Interviewer: The starting design is an 81-residue minibinder against a DUF4180 domain-containing protein from Bacteroidota.

The target sequence: MKFEVKIEEIKGREVGEIQSPNILVNNLDDGLDLLGDIYYQGIEVLIMQEKNFHPTFFDLSNGTAGEILQKFSNFRMCLIIVCDFSNFTKKSMKDFIRESNKGDLINFVQSLEEAEHRV

The starting binder: SAEESLKRAVFLRYSDHMDKLAGNKNEELHRRIEQAVAEVLQKLLPIVLAKDAAGELTQELIEKLVKENIDQAVEDVLKQF

The two are predicted to dock like this:
Amino acid sequence: MKFEVKIEEIKGREVGEIQSPNILVNNLDDGLDLLGDIYYQGIEVLIMQEKNFHPTFFDLSNGTAGEILQKFSNFRMCLIIVCDFSNFTKKSMKDFIRESNKGDLINFVQSLEEAEHRV
Amino acid sequence: SAEESLKRAVFLRYSDHMDKLAGNKNEELHRRIEQAVAEVLQKLLPIVLAKDAAGELTQELIEKLVKENIDQAVEDVLKQF
């Protein structure tokens, strides 16, 4: 899968922002391919948008999100997902967002400006 | 390309090892493993490119070379910890 990444340095870290309007992560294999690609580019923080994930990614019951995000965590790869929180009505996803945002590895934010401040 | 196939295989094998090390917070261990993996990639790249030029490269050969070398490199680092 091919996509464009805007790369810039923020607070001394190499930050990549995905520039695609398309779904890039449909399943675990796509997540691993993405992670490998950004790893070899030397990206330390990846910014993506909600629309880059198949909608079922955010249905935690299928396990896909947990597995992909565990891979990012294993590599200490920081991921920031720009999303509209009103889209997530299930308690499990609300709890996941809240707990993730207590740390700095996986974060959910509501705008690109917020993502850049969180770097 | 042969280089892209090698890089992918190396990353996937590296990821498998990181799964086994999940929860281990020893930063020196992780840094040493990352360095060892990078050295394997540098070692294997010319070999894989030569095989490709000779028309002898297969995905099976790439996976075999990667598995043997990555597993050994990680094991060698782990012995020191």

How does it sit?

Designer: The structures and the effects of substitutions are all computed, not measured. The binder's first helix makes most of the contacts. Its Phe11 lies against target Leu35, Gly36, Tyr39, Tyr40 and Phe75, while its Lys7, Leu12, Tyr14, Ser15 and Met18 pack around that largely hydrophobic patch. Binder Arg8 and Asp19 form salt bridges with target Asp33 and Lys71, respectively. From the second helix, Glu34 and Leu41 reach target Tyr39 and Tyr40. This is our template, meaning the best design so far, against which each trial is judged.

Interviewer: The first trial is K7R+M18F. Binder Lys7 packs and makes a backbone hydrogen bond with target Tyr40, and Met18 rests on target Asn74 and Phe75. How does the pair alter the interaction?

Designer: The predicted interaction is greatly diminished, with no reliable placement of the binder. A rigid ring may fit poorly where methionine can bend, but either substitution could be responsible.

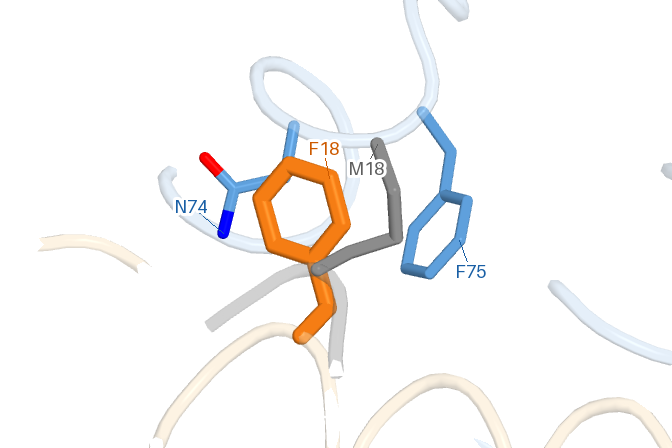
M18F beside target Asn74 and Phe75, with the old side chain gray, the new one orange and target residues blue. The close-ups each come from a single predicted structure, whose polar contacts are dashed; some don't hold up in repeat predictions, and the text doesn't count them.

Interviewer: In Y14F+L41P, binder Tyr14 starts against target Tyr39 and Phe75, and Leu41 against target Tyr40. Tell me if this compromises binding.

Designer: Yes, predicted binding is severely compromised, and no convincing complex forms. Proline could disrupt the second helix, though this trial cannot separate that from losing the tyrosine's hydroxyl.

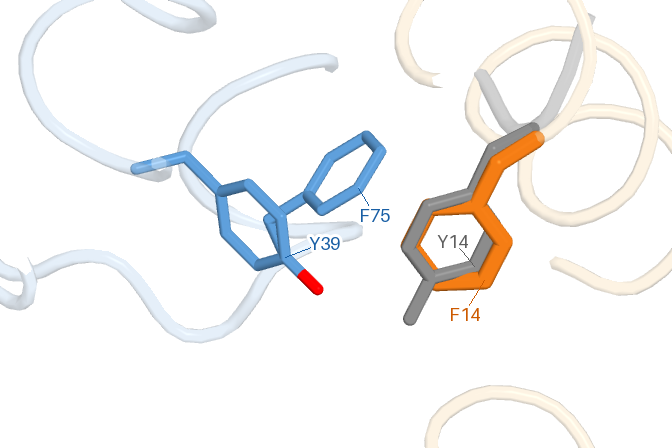
Y14F near target Tyr39 and Phe75, with the variant laid onto the earlier pose.

Interviewer: Binder Glu27, in the second helix, only grazes target Arg76. Does E27R lose affinity?

Designer: Yes, much of the predicted affinity is lost, and the pose becomes uncertain. Swapping a negative charge for a positive one near that arginine probably introduces repulsion.

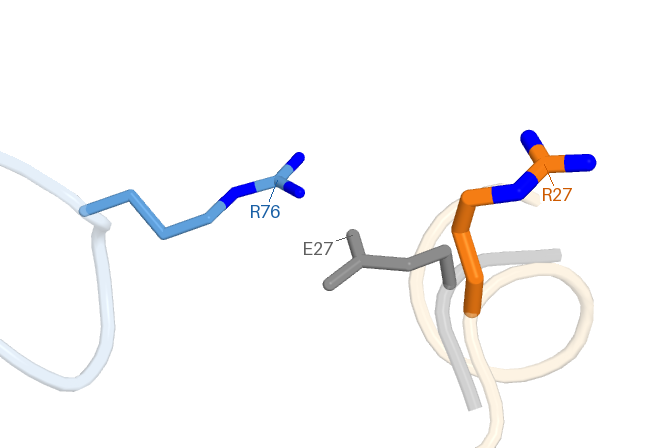
E27R beside target Arg76.

Interviewer: Binder Ala9 is in the first helix but has no stable target contact. Summarise the consequence of A9V.

Designer: Essentially unaltered binding is predicted, so the template stays. Valine makes no lasting contact either, which may explain the tolerance. The backbone hydrogen bond between binder Phe11 and target Tyr40 disappears at no evident cost.

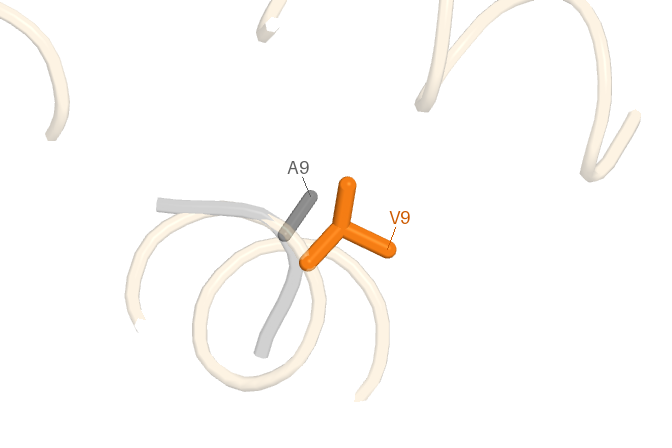
A9V, with no target residue close enough to draw.

Interviewer: Binder Arg32 and Gln72, in the second and third helices, also lack regular target contacts. Rate R32K+Q72R as positive, negative or null for affinity.

Designer: Strongly negative, according to the prediction. The binder has no dependable pose, and the contacts don't explain why.

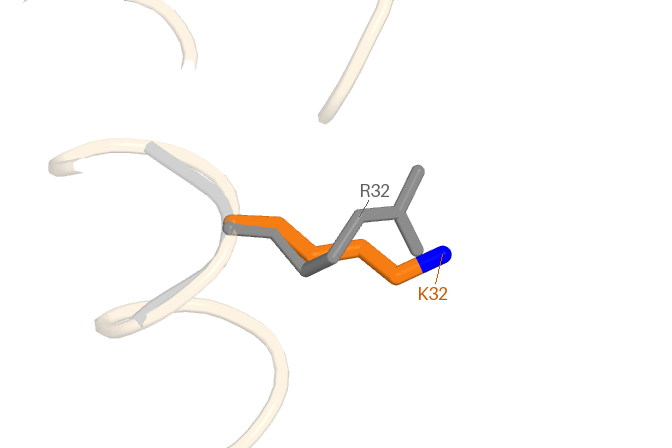
R32K, with no target residue nearby.

Interviewer: M18H changes only the binder methionine lying on target Asn74 and Phe75. How does it alter the interaction?

Designer: The modelled interaction is sharply diminished, leaving no clear docking position. Histidine is more polar and less flexible than methionine, so it may cover the target's phenylalanine poorly.

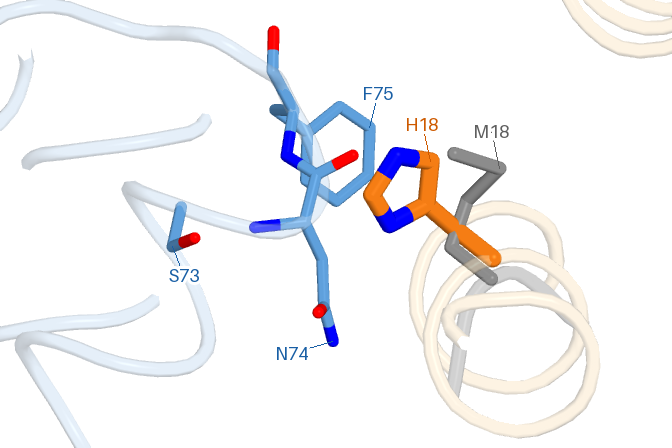
M18H near target Ser73, Asn74 and Phe75, with the variant laid onto the earlier pose.

Interviewer: Binder His30, in the second helix, has no consistent contact with the target. Does H30F compromise binding?

Designer: It doesn't; it strengthens predicted binding, and H30F enters the template. Phe30 has no consistent contact in this structure either, so the interface offers no direct explanation. A more hydrophobic ring might help the binder's own helices pack.

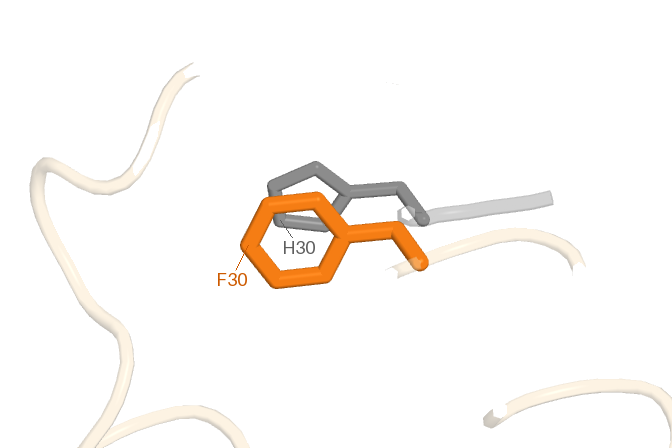
H30F, with no target residue within drawing distance.

Interviewer: On that new template comes M18L, again replacing the methionine against target Asn74 and Phe75. Does it lose affinity?

Designer: Yes, a large loss is predicted, with no trustworthy pose. Leucine is hydrophobic too, so that property alone seems insufficient. Taken with histidine, and less cleanly with phenylalanine, this suggests the site needs methionine's slender, unbranched shape.

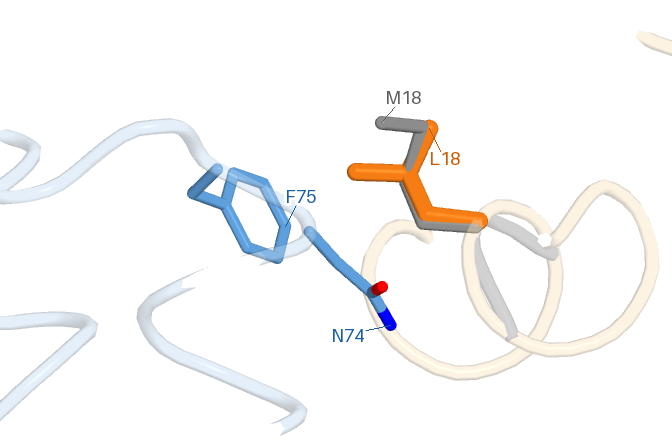
M18L near target Asn74 and Phe75, with the variant laid onto the earlier pose.

Interviewer: K7R+R8V replaces the binder lysine on target Tyr40 and the arginine paired with target Asp33. What is the consequence?

Designer: Greatly reduced binding in the prediction, and an unresolved placement. Valine cannot make the salt bridge and is less suited to a helix. K7R has now appeared in two losing pairs, but neither isolates its effect.

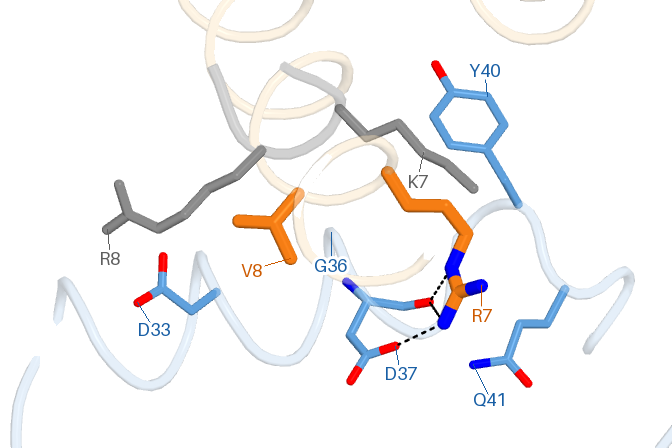
K7R+R8V with target Asp33, Gly36, Asp37, Tyr40 and Gln41.

Interviewer: Binder Tyr14 touches target Tyr39 and Phe75, and binder Ser15 touches that same Phe75. How would you rate Y14V+S15Y?

Designer: Very negative for predicted affinity, without a credible complex. Valine removes an aromatic surface, while tyrosine may crowd a space that suits serine. Either could account for it.

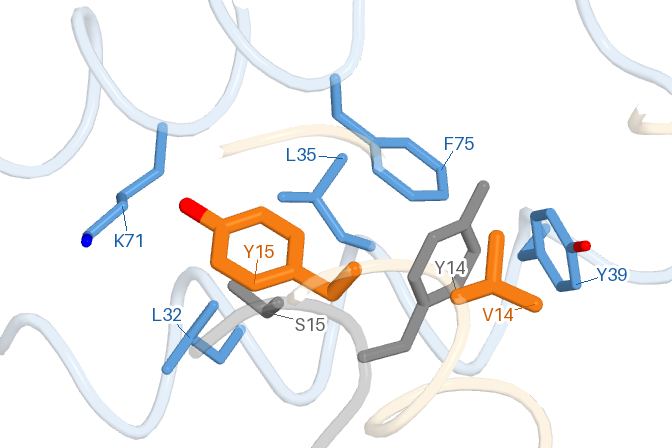
Y14V+S15Y with target Leu32, Leu35, Tyr39, Lys71 and Phe75.

Interviewer: Y14F alone removes the hydroxyl from the binder ring against target Tyr39 and Phe75. How does the interaction change?

Designer: The predicted interaction is enhanced, and Y14F joins H30F in the template. Phe14 keeps both aromatic partners. Elsewhere, binder Asn24 gains a backbone hydrogen bond to target Arg76, binder Glu27 settles against that arginine, and binder Phe30 now reaches target Phe75. Losing the hydroxyl may let this side of the binder sit closer. It also points to proline as the problem in Y14F+L41P, although that template lacked Phe30.

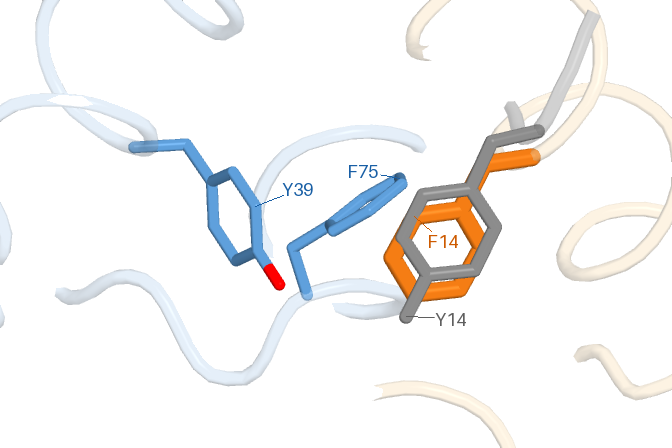
Y14F beside target Tyr39 and Phe75.

Interviewer: Binder Phe11 contacts target Leu35, Gly36, Tyr39, Tyr40 and Phe75. Tell me if F11V compromises binding.

Designer: Yes, modelled binding is badly compromised, and the binder has no settled position. Valine is probably too short to fill the space over the target's glycine and reach the surrounding rings.

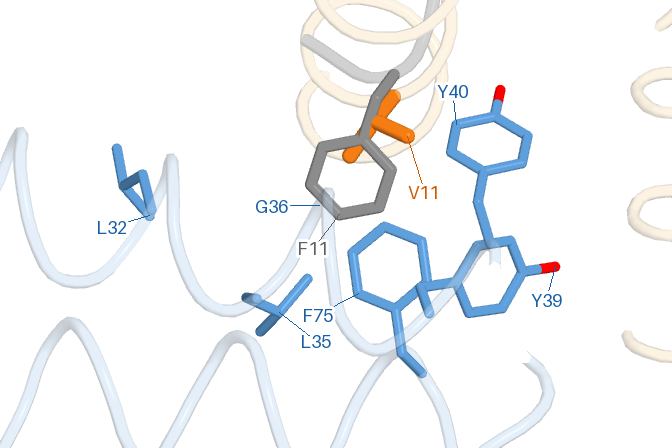
F11V among target Leu32, Leu35, Gly36, Tyr39, Tyr40 and Phe75.

Interviewer: Binder Phe30 now lies against target Phe75 and Arg76. Does restoring histidine with F30H lose affinity?

Designer: Yes, computed affinity falls steeply, and no reliable pose remains. Phenylalanine probably suits the target's ring and the arginine's hydrocarbon stem better than polar histidine does. The predictions favor it with either tyrosine or phenylalanine at binder position 14.

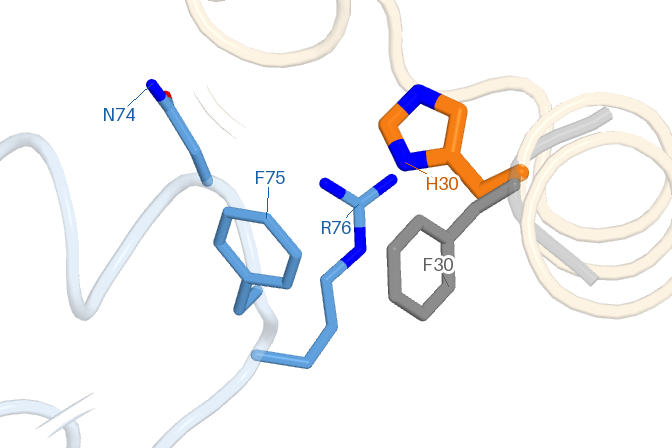
F30H near target Asn74, Phe75 and Arg76, with the variant laid onto the earlier pose.

Interviewer: F14P replaces the binder ring resting on target Tyr39 and Phe75. Summarise the consequence.

Designer: Reduced binding is predicted. The binder adopts a different pose, in which Pro14 has no stable target contact. Proline removes the aromatic packing and probably distorts the first helix as well.

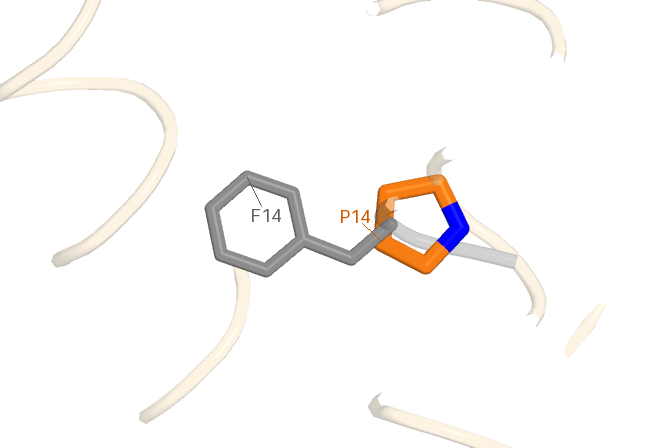
F14P, with the old binder laid onto the new pose and no target residue close enough to draw.

Interviewer: Binder Gln42, in the second helix, makes no sustained target contact. Rate Q42K for affinity.

Designer: Positive in the prediction, so the template takes it. Lys42 makes no sustained contact either. An effect on the helix or on overall charge is possible, but the contacts give no reason.

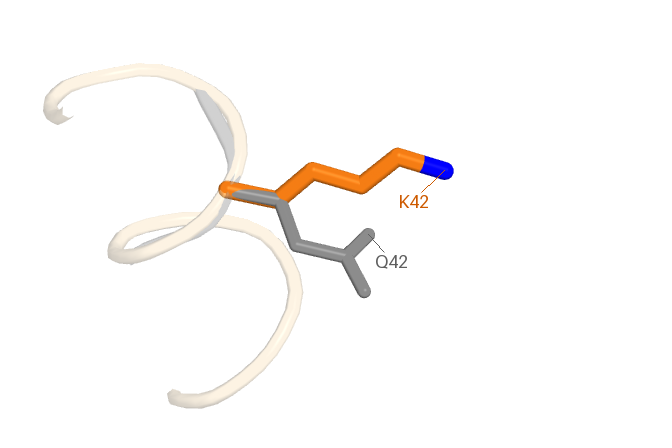
Q42K, with no target residue nearby.

Interviewer: Binder Gln35 in the second helix and Lys64 in the third have no regular partners on the target. How does Q35E+K64E alter the interaction?

Designer: The computed interaction is enhanced, and both are carried forward. Neither glutamate engages the target consistently. The shift toward negative charge may help indirectly, but neither substitution can be credited alone.

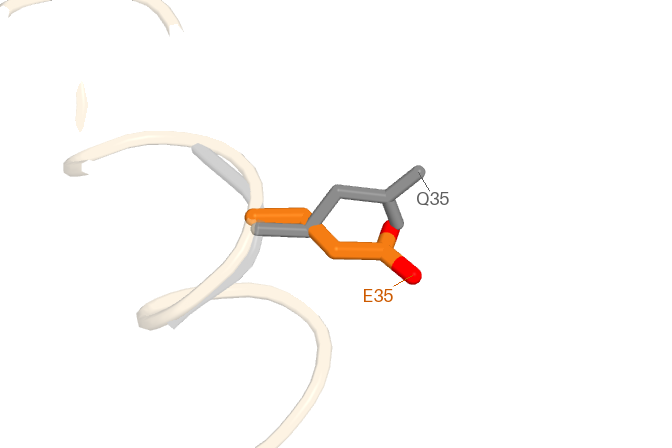
Q35E, with no target residue within drawing distance.

Interviewer: Binder Lys7 still lies on target Tyr40, and Asn24, in a binder loop, has its backbone hydrogen bond with target Arg76. Does K7Y+N24W compromise binding?

Designer: Yes, predicted binding suffers heavily, with no well-defined complex. Tyrosine could crowd target Tyr40, or tryptophan could reshape the loop, since asparagine adopts turn conformations that bulky residues find harder.

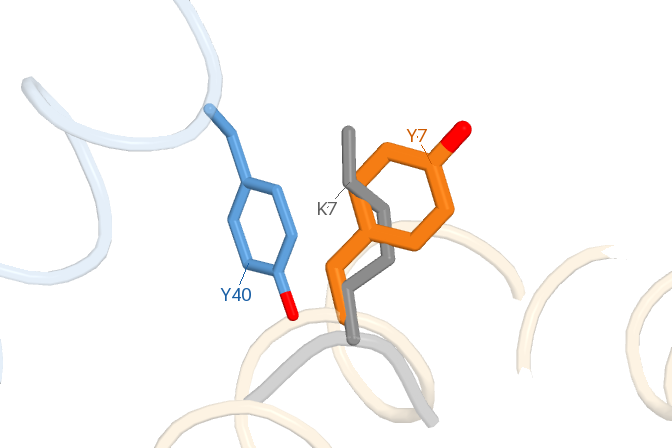
K7Y beside target Tyr40.

Interviewer: The binder's loop residue Ala22 just brushes target Gln70 and Asn74, while its Glu34 packs and hydrogen-bonds with target Tyr39. Does A22L+E34N lose affinity?

Designer: Yes, the expected loss is large. Yet Asn34 keeps both kinds of contact with that tyrosine, and Leu22 merely gives up a marginal touch. The contacts don't explain a drop this size.

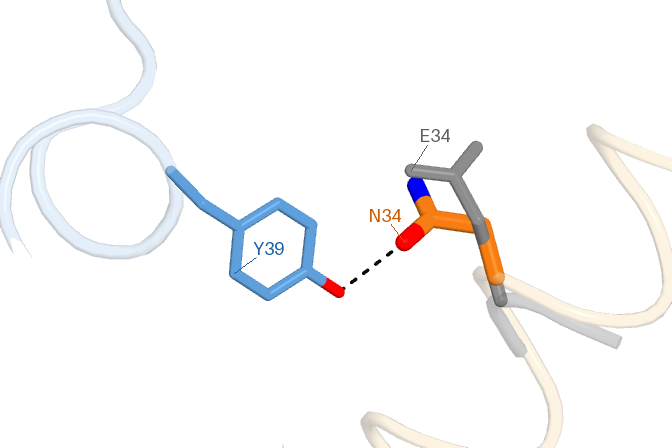
E34N beside target Tyr39.

Interviewer: Binder Asp19 packs and forms a salt bridge with target Lys71, and hydrogen-bonds to target Asn74. Binder Glu27 now has both packing and a salt bridge with target Arg76. Summarise D19T+E27Q.

Designer: Much reduced binding is predicted. Thr19 hydrogen-bonds to target Lys71 and Gln27 to target Arg76, but both salt bridges, their packing and the link to target Asn74 are gone. Neutral hydrogen bonds seem a poor replacement for charge pairing, though each position's share is unknown.

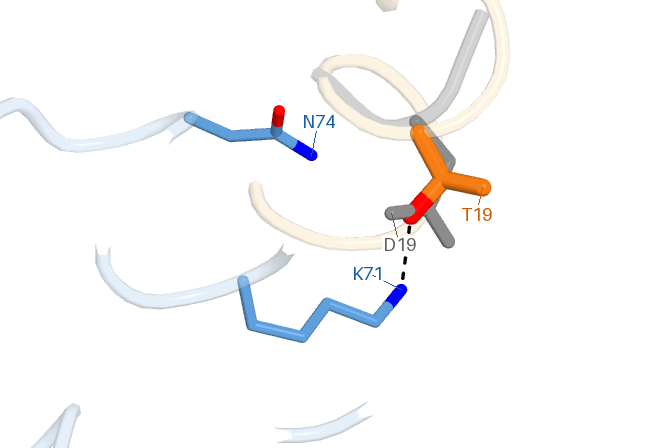
D19T beside target Lys71 and Asn74.

Interviewer: Which design comes out best overall?

Designer: The one carrying Y14F+H30F+Q35E+Q42K+K64E. It is predicted to bind far better than the start, with a confidently modelled interface.

Its sequence: SAEESLKRAVFLRFSDHMDKLAGNKNEELFRRIEEAVAEVLKKLLPIVLAKDAAGELTQELIEELVKENIDQAVEDVLKQF

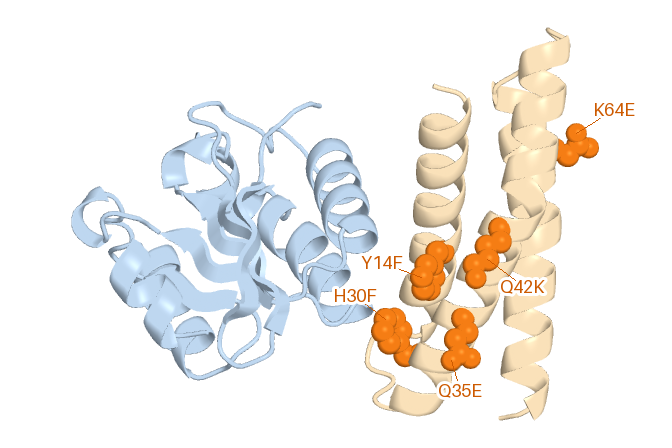
The whole final complex, with the target pale blue, the binder pale orange and side chains that differ from the start as orange spheres.

Interviewer: What does this target want from a binder?

Designer: The predictions favor hydrophobic coverage of target Tyr39, Tyr40 and Phe75. On the binder, that means phenylalanine at 11, 14 and 30, with flexible methionine at 18. Leu12 and the small Ser15 complete the packing, though neither is tested alone.

Around that core, they favor complementary charges: binder Arg8 with target Asp33, binder Asp19 with target Lys71, and binder Glu27 with target Arg76. The best design also keeps hydrogen bonds from its Lys7, Asn24 and Glu34 to target Tyr40, Arg76 and Tyr39, respectively. Most evidence for these polar positions comes from paired substitutions, so their individual importance is less certain. Away from the interface, binder Lys42 and the Glu35 and Glu64 pair are favored for unclear reasons.

The predictions argue against shrinking binder Phe11, replacing Met18 with a ring or a branched chain, putting a positive charge at 27, or returning histidine to 30. They also discourage neutralizing binder positions 19 and 27 together, and placing proline in the helices that meet the target.